# Fitting a minibinder to an Hpt domain

An isoleucine sits at the end of a helix, just past two acidic residues, in our target, an Hpt domain protein from Rhodobacterales. Three side chains of a 67-residue minibinder gather around it.

Target sequence: MIDWPRVAELRDEIGVTEFDEVVPLFLQEVEATIADLPLRLHSAPETEAALHSLRGSALNLGFSAFAAICDDYEKTASAGDTAGIDMTLIAGLYEQSREAFLRDLPNQIAA

Starting binder: MSPFERLMAKPDLSLADFLNFAASTREEGRDLDRALGGKGKEEMAAFKAETRRQYKALLKRLKELKQ

Computed backbone of the complex, before any changes:
Amino acid sequence: MIDWPRVAELRDEIGVTEFDEVVPLFLQEVEATIADLPLRLHSAPETEAALHSLRGSALNLGFSAFAAICDDYEKTASAGDTAGIDMTLIAGLYEQSREAFLRDLPNQIAA
Amino acid sequence: MSPFERLMAKPDLSLADFLNFAASTREEGRDLDRALGGKGKEEMAAFKAETRRQYKALLKRLKELKQ
Repeated sequence: MIDWPRVAELRDEIGVTEFDEVVPLFLQEVEATIADLPLRLHSAPETEAALHSLRGSALNLGFSAFAAICDDYEKTASAGDTAGIDMTLIAGLYEQSREAFLRDLPNQIAA
Repeated sequence: MSPFERLMAKPDLSLADFLNFAASTREEGRDLDRALGGKGKEEMAAFKAETRRQYKALLKRLKELKQ
């Protein structure tokens, strides 16, 4: 669900203080994009762009399971198909990933 | 105009822009370290210090844009 080696790598790259600032920005941006995404489903290009952005950010923050579904739906949207995109699945997987990330982050970075 | 300066001037700077910049800067650091044969300790320290200043500036601008 979470790629903890990647999370640690990012933290080391940008610094602890900067990482602590990135986390809330990431969560806010992803939640805003998920909330807005149903309004974009009428346009396959807009949907593809949104999912591409989510996938990129999710990979950098180690949200590997969430990034994988973003990648799958990005490819579906790239083919012009947005009808099969399950917004409940996207929101649910994000919430599960967020919960696991925030719960375990103190233990993982201490290791 | 440097990549950093372009991002600082970008009116719709995003978190994705910052993360992509950080990834590119990591690769520049690896390339510089290789070019110095792993022996450029002072040069690598200067690169890292400047990089940290750039990350702080970009994150400050991101927070200002999101208010």

That isoleucine is target I14. With V22, L25 and F26, it forms a nonpolar surface bordered by glutamates, which the binder covers with helices 2 and 3. Each variant below makes one replacement in the baseline, the best design so far. All structures and binding outcomes here are computed, not measured.

## 1. L15Q

Problem: Is binding lost with L15Q?

Solution: Yes, predicted binding declines. Binder L15, on helix 2, rests against target L25 and F26. Glutamine yields no reliable pose, perhaps because its polar amide suits that greasy patch poorly.

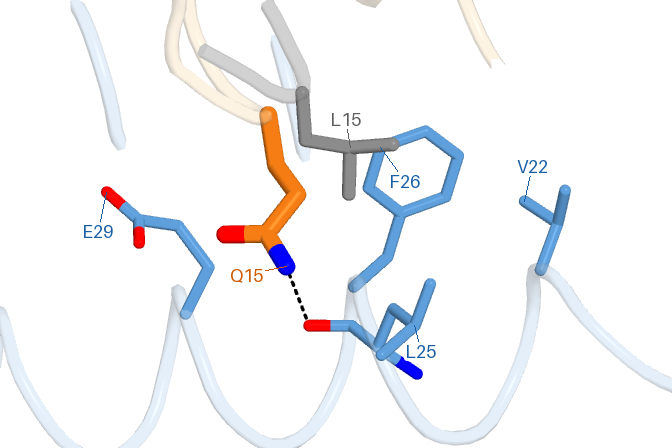
L15Q beside target V22, L25, F26 and E29, with the old side chain gray, the new one orange and target residues blue. In every panel, a dashed line is a polar contact in that particular model; the description keeps to bonds found in a majority of the models.

## 2. A16E

Problem: Good or bad for binding: A16E?

Solution: Good, by prediction, and it joins the baseline. Alanine on helix 2 only grazes target S53 and S57, while the longer glutamate hydrogen-bonds to S53. Binder R52 also gains hydrogen bonds to the backbone of target D12 and E13, and binder Y55 gains one to E13, so the benefit may be spread out.

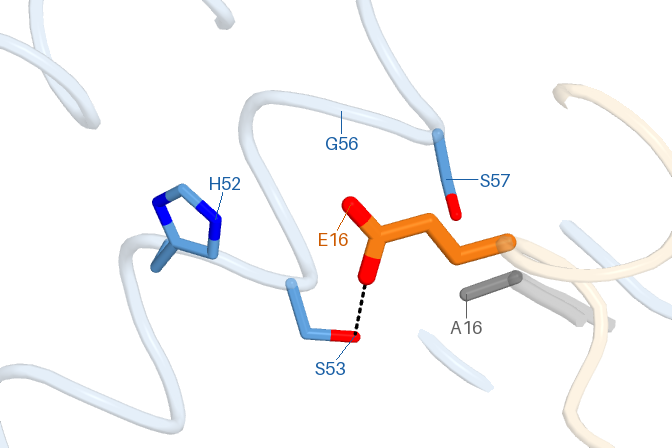
A16E beside target H52, S53, G56 and S57.

## 3. K63R

Problem: Could you say whether K63R is a favourable change?

Solution: No, it is predicted to be unfavourable. Either residue on helix 3 forms a salt bridge with target E21. The cost may lie elsewhere: binder R52 and Y55 lose their hydrogen bonds to target D12 and E13, although R52 finds the backbone of target I14.

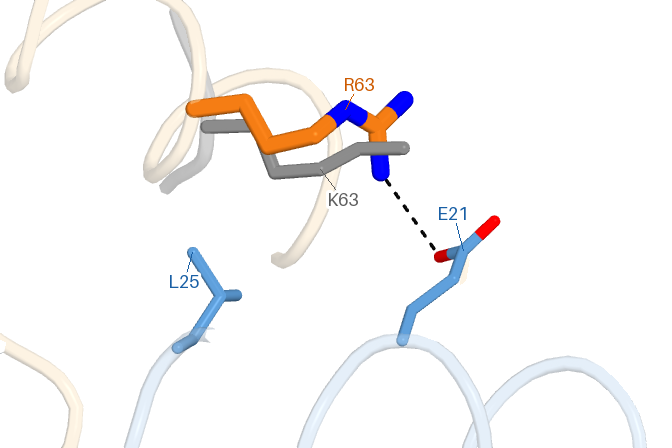
K63R beside target E21 and L25.

## 4. R52F

Problem: Does binding drop with R52F?

Solution: Yes, predicted binding falls sharply. Arginine on helix 3 lies against target I14 and donates hydrogen bonds to the D12 and E13 backbone. Phenylalanine cannot make those bonds and hardly meets I14, so it apparently fails at both jobs.

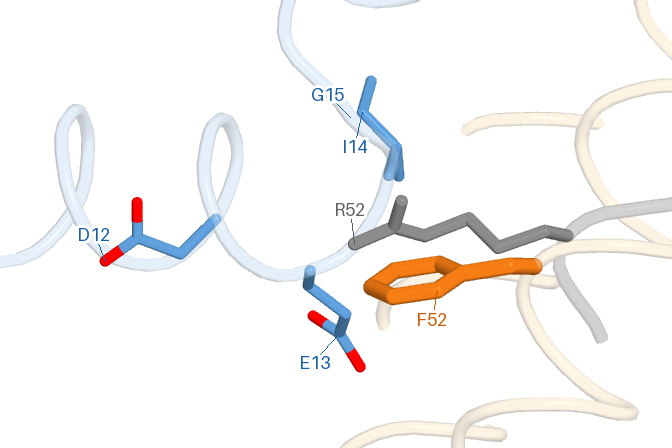
R52F beside target D12, E13, I14 and G15.

## 5. E16L

Problem: Is E16L good or bad for binding?

Solution: Bad, in the prediction. Leucine leans on target E29 but cannot hydrogen-bond to S53. The binder shifts, gaining contact with target F26 and N60 while losing some with V22, L10 and L61. The polar link may help hold helix 2 in position.

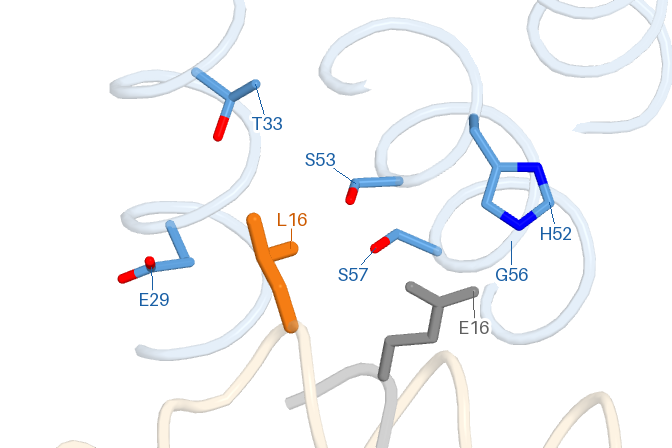
E16L beside target E29, T33, S53 and S57.

## 6. L59Y

Problem: Is L59Y a favourable change for binding?

Solution: No, it is predicted to be strongly unfavourable. Binder L59, on helix 3, nestles among target E18, E21 and V22. Tyrosine may be too large for that space, though there is no dependable pose to check.

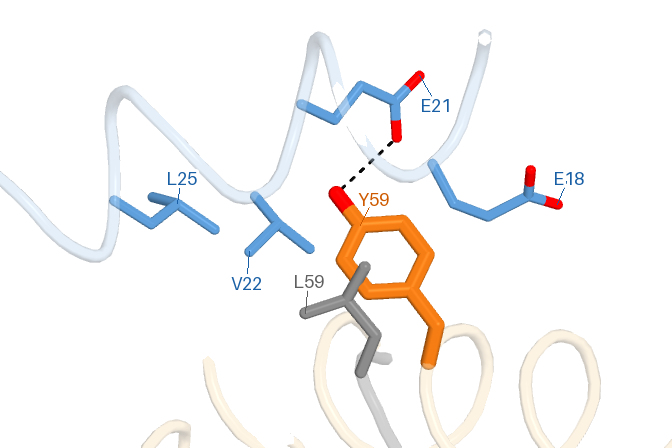
L59Y beside target E18, E21, V22 and L25.

## 7. R26E

Problem: Is binding lost with R26E?

Solution: Yes, modelled binding declines steeply. Arginine on helix 2 forms salt bridges with target E9 and E13. Glutamate pairs with target R6 instead, but puts a negative charge beside both acids, and the pose moves. Repulsion probably outweighs the new bridge.

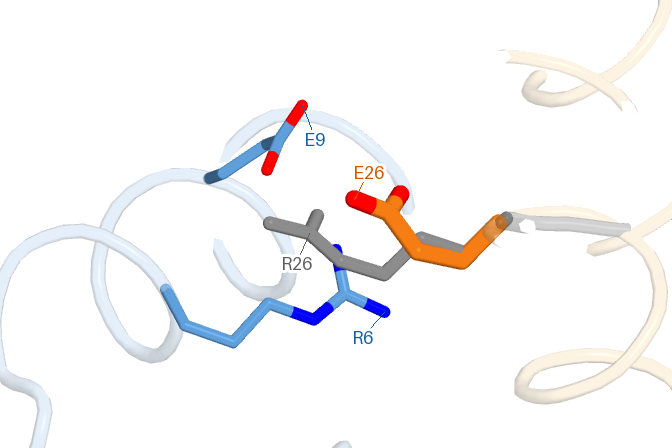
R26E beside target R6 and E9, with the old binder laid onto the new pose.

## 8. R52L

Problem: Good or bad for binding: R52L?

Solution: Bad, by a large predicted margin. Leucine gives up arginine's bonds to the target backbone and only brushes target I14 and E18. Binder Y55 also loses its hydrogen bond to target E13. Being nonpolar seems insufficient here.

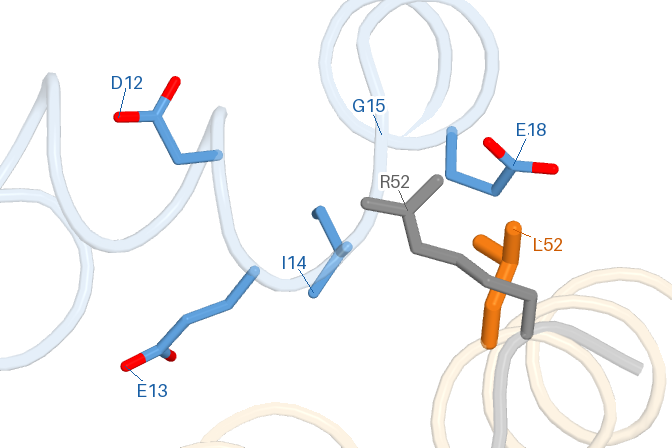
R52L beside target D12, E13, I14 and E18.

## 9. R52M

Problem: Would R52M be a favourable change?

Solution: No, the prediction is unfavourable, though less so than for phenylalanine or leucine. Flexible, unbranched methionine keeps arginine's contact with target I14 but lacks its hydrogen bonds. That suggests packing and bonding each contribute.

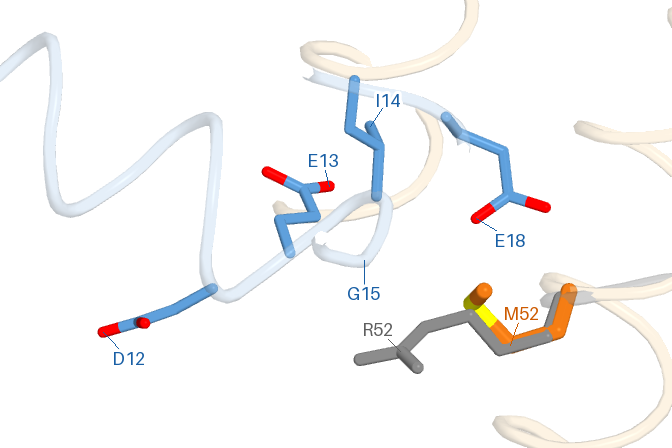
R52M beside target D12, E13, I14 and E18.

## 10. L15I

Problem: Does binding drop with L15I?

Solution: No, predicted binding improves, and L15I joins A16E in the baseline. Isoleucine keeps target L25 and F26 and adds V22 and E29. Branching nearer the backbone seems to fit this patch better, even though binder R26 loses its salt bridge to target E13.

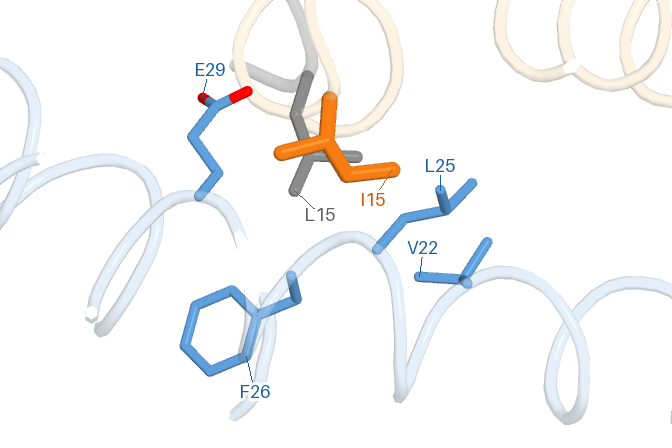
L15I beside target V22, L25, F26 and E29.

## 11. Y55N

Problem: Is Y55N good or bad for binding?

Solution: Bad, as modelled. Tyrosine on helix 3 covers target E13 and I14 and hydrogen-bonds to E13. Asparagine can form hydrogen bonds too, but it appears too short, scarcely reaching either residue.

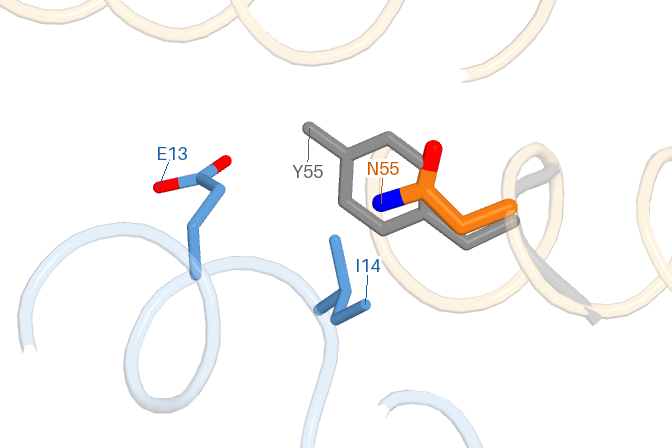
Y55N beside target E13 and I14.

## 12. E16T

Problem: Could you say whether E16T favours binding?

Solution: It is predicted to be neutral, so glutamate stays. Threonine gives up the bond to target S53, but replaces a like-charge approach to target E29 with an extra hydrogen bond. These effects may cancel, suggesting that hydrogen bonding matters more here than charge.

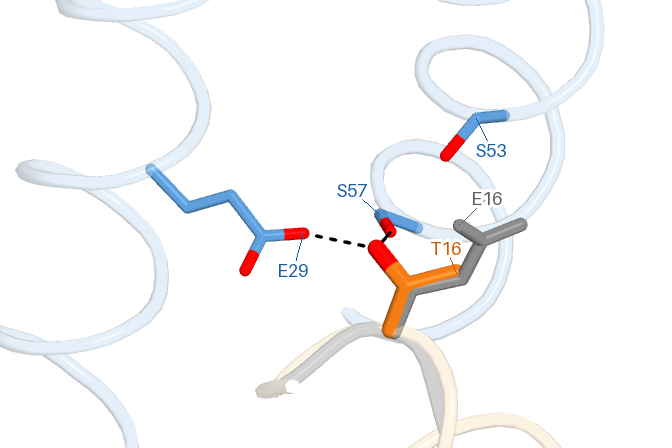
E16T beside target E29, S53 and S57.

## 13. L59I

Problem: Is binding lost with L59I?

Solution: Yes, computed binding declines. Isoleucine retains target E18 and V22 and adds E21, so local contacts do not explain the result. Binder Y55 loses its hydrogen bond to target E13, which may contribute.

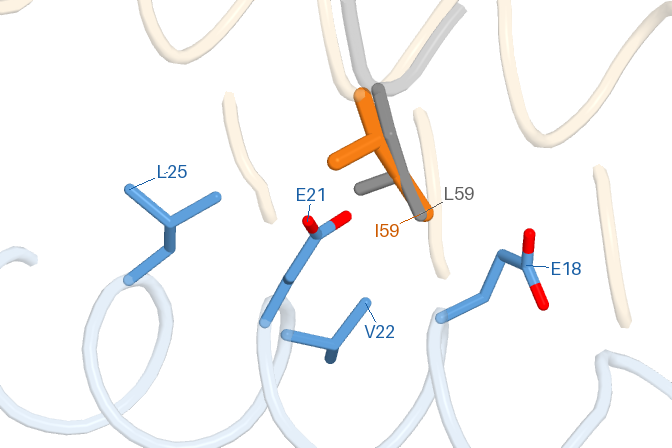
L59I beside target E18, E21, V22 and L25.

## 14. R52M

Problem: Good or bad for binding: R52M, now that the baseline carries I15?

Solution: Bad again, by prediction. Methionine touches target I14 and E18, but that packing apparently cannot replace arginine's hydrogen bonds to the D12 and E13 backbone.

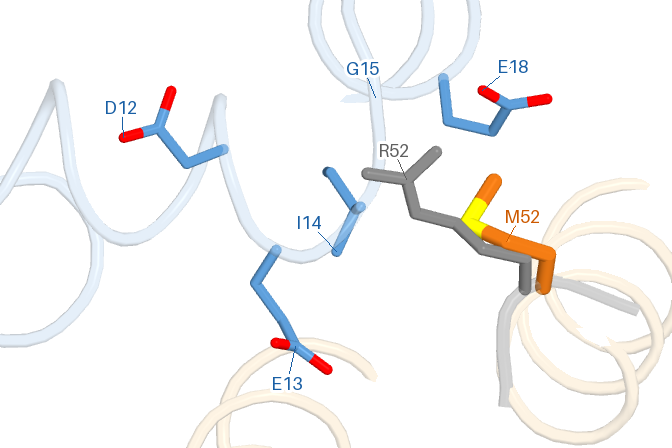
R52M beside target D12, E13, I14 and E18.

## 15. L62I

Problem: Is L62I a favourable change for binding?

Solution: Yes, it is predicted to be favourable, and it enters the baseline. Leucine on helix 3 has no consistent contact with the target. Isoleucine just reaches target L25, and binder K66 now settles against that residue too. A snugger edge may explain the gain, though the contact changes are small.

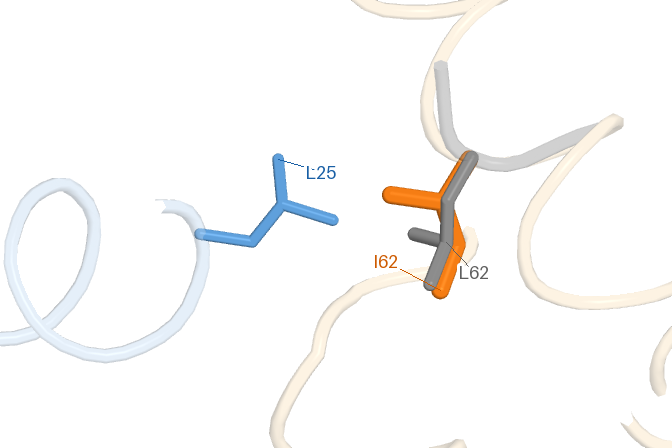
L62I beside target L25.

## 16. T51A

Problem: Does binding drop with T51A?

Solution: No, predicted binding is preserved, and the baseline keeps threonine. Both residues merely skim target E13 from helix 3, so there is probably little to lose by trimming the side chain.

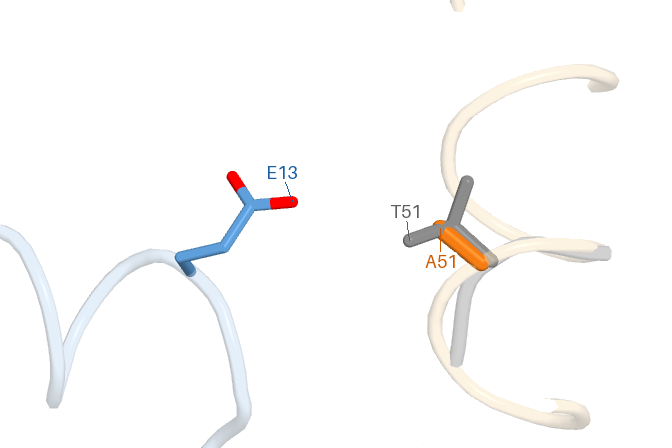
T51A beside target E13.

## 17. Y55R

Problem: Is Y55R good or bad for binding?

Solution: Very bad, according to the prediction. Arginine keeps contact with target I14 and bonds to the E13 backbone, but lacks tyrosine's packing against E13. Helix 2 also loses contacts with target V22 and S57. Despite the nearby acids, tyrosine's ring and hydroxyl seem more useful than a positive charge.

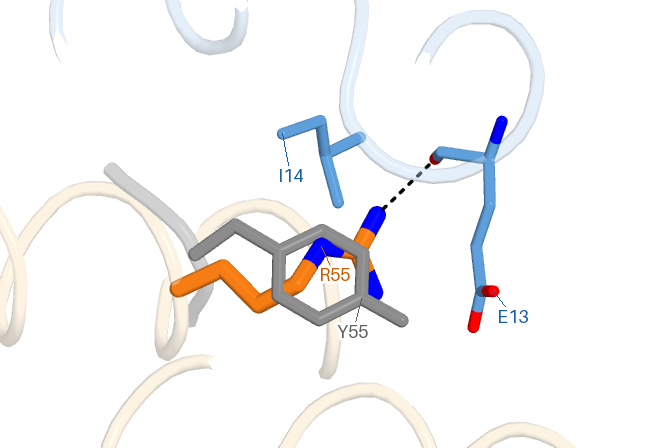
Y55R beside target E13 and I14.

## 18. S14T

Problem: Would S14T be a favourable change?

Solution: It is modelled as neither favourable nor harmful, so serine remains. This binder loop position makes only glancing contact with target E29 either way, and the added methyl group appears to find nothing to do.

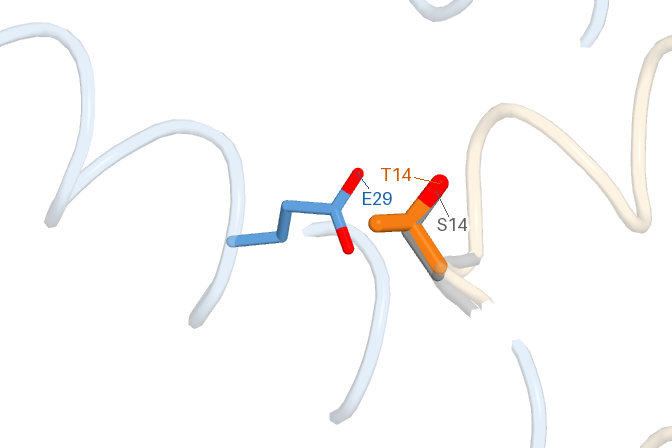
S14T beside target E29.

## 19. L19T

Problem: Is binding lost with L19T?

Solution: Yes, predicted binding falls a long way. Binder L19, on helix 2, spans target L10, S57 and N60. Threonine gives no trustworthy pose, plausibly because it is too short and polar to fill that space.

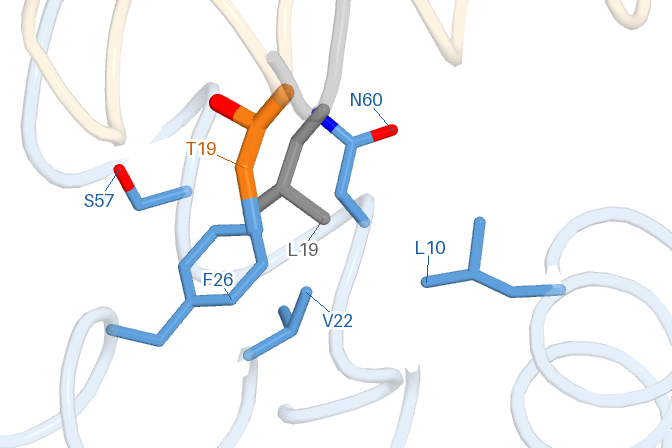
L19T beside target L10, V22, F26, S57 and N60.

## What this target wants

The best design carries L15I, A16E and L62I. Its predicted binding is far better than the start's, and its interface is modelled with confidence.

Final binder: MSPFERLMAKPDLSIEDFLNFAASTREEGRDLDRALGGKGKEEMAAFKAETRRQYKALLKRIKELKQ

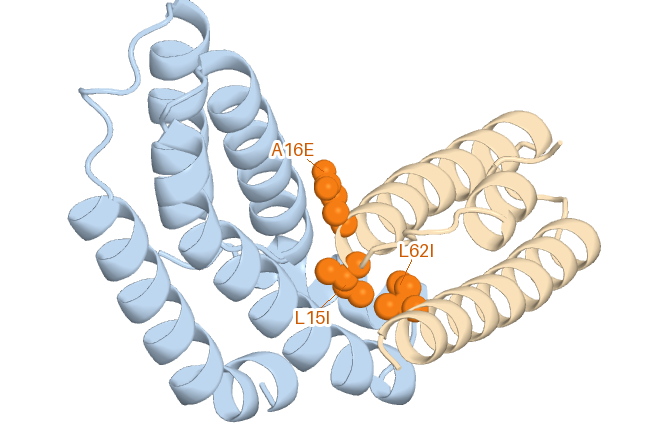
The whole final complex, with the target pale blue, the binder pale orange and side chains that differ from the start as orange spheres.

On binder helix 2, the predictions favour isoleucine at 15 against the target's nonpolar patch, a hydrogen-bonding glutamate or threonine at 16, leucine at 19, and arginine at 26 facing target E9 and E13.

On helix 3, they favour arginine at 52 and tyrosine at 55, both of which combine packing against target I14 with hydrogen bonds beside it. Leucine is preferred at 59, isoleucine at 62 and lysine at 63. Binder F18, N20, K56 and K66 also make contacts but are untested, while binder positions 14 and 51 tolerate the small replacements tried.

The predictions argue against polar residues at 15 or 19, an acid at 26, a bulky ring at 59, and trading the hydrogen bonds at 52 for packing alone. Even similar side chains need judging site by site: swapping leucine for isoleucine improves predicted binding at 15 and 62, yet weakens it at 59.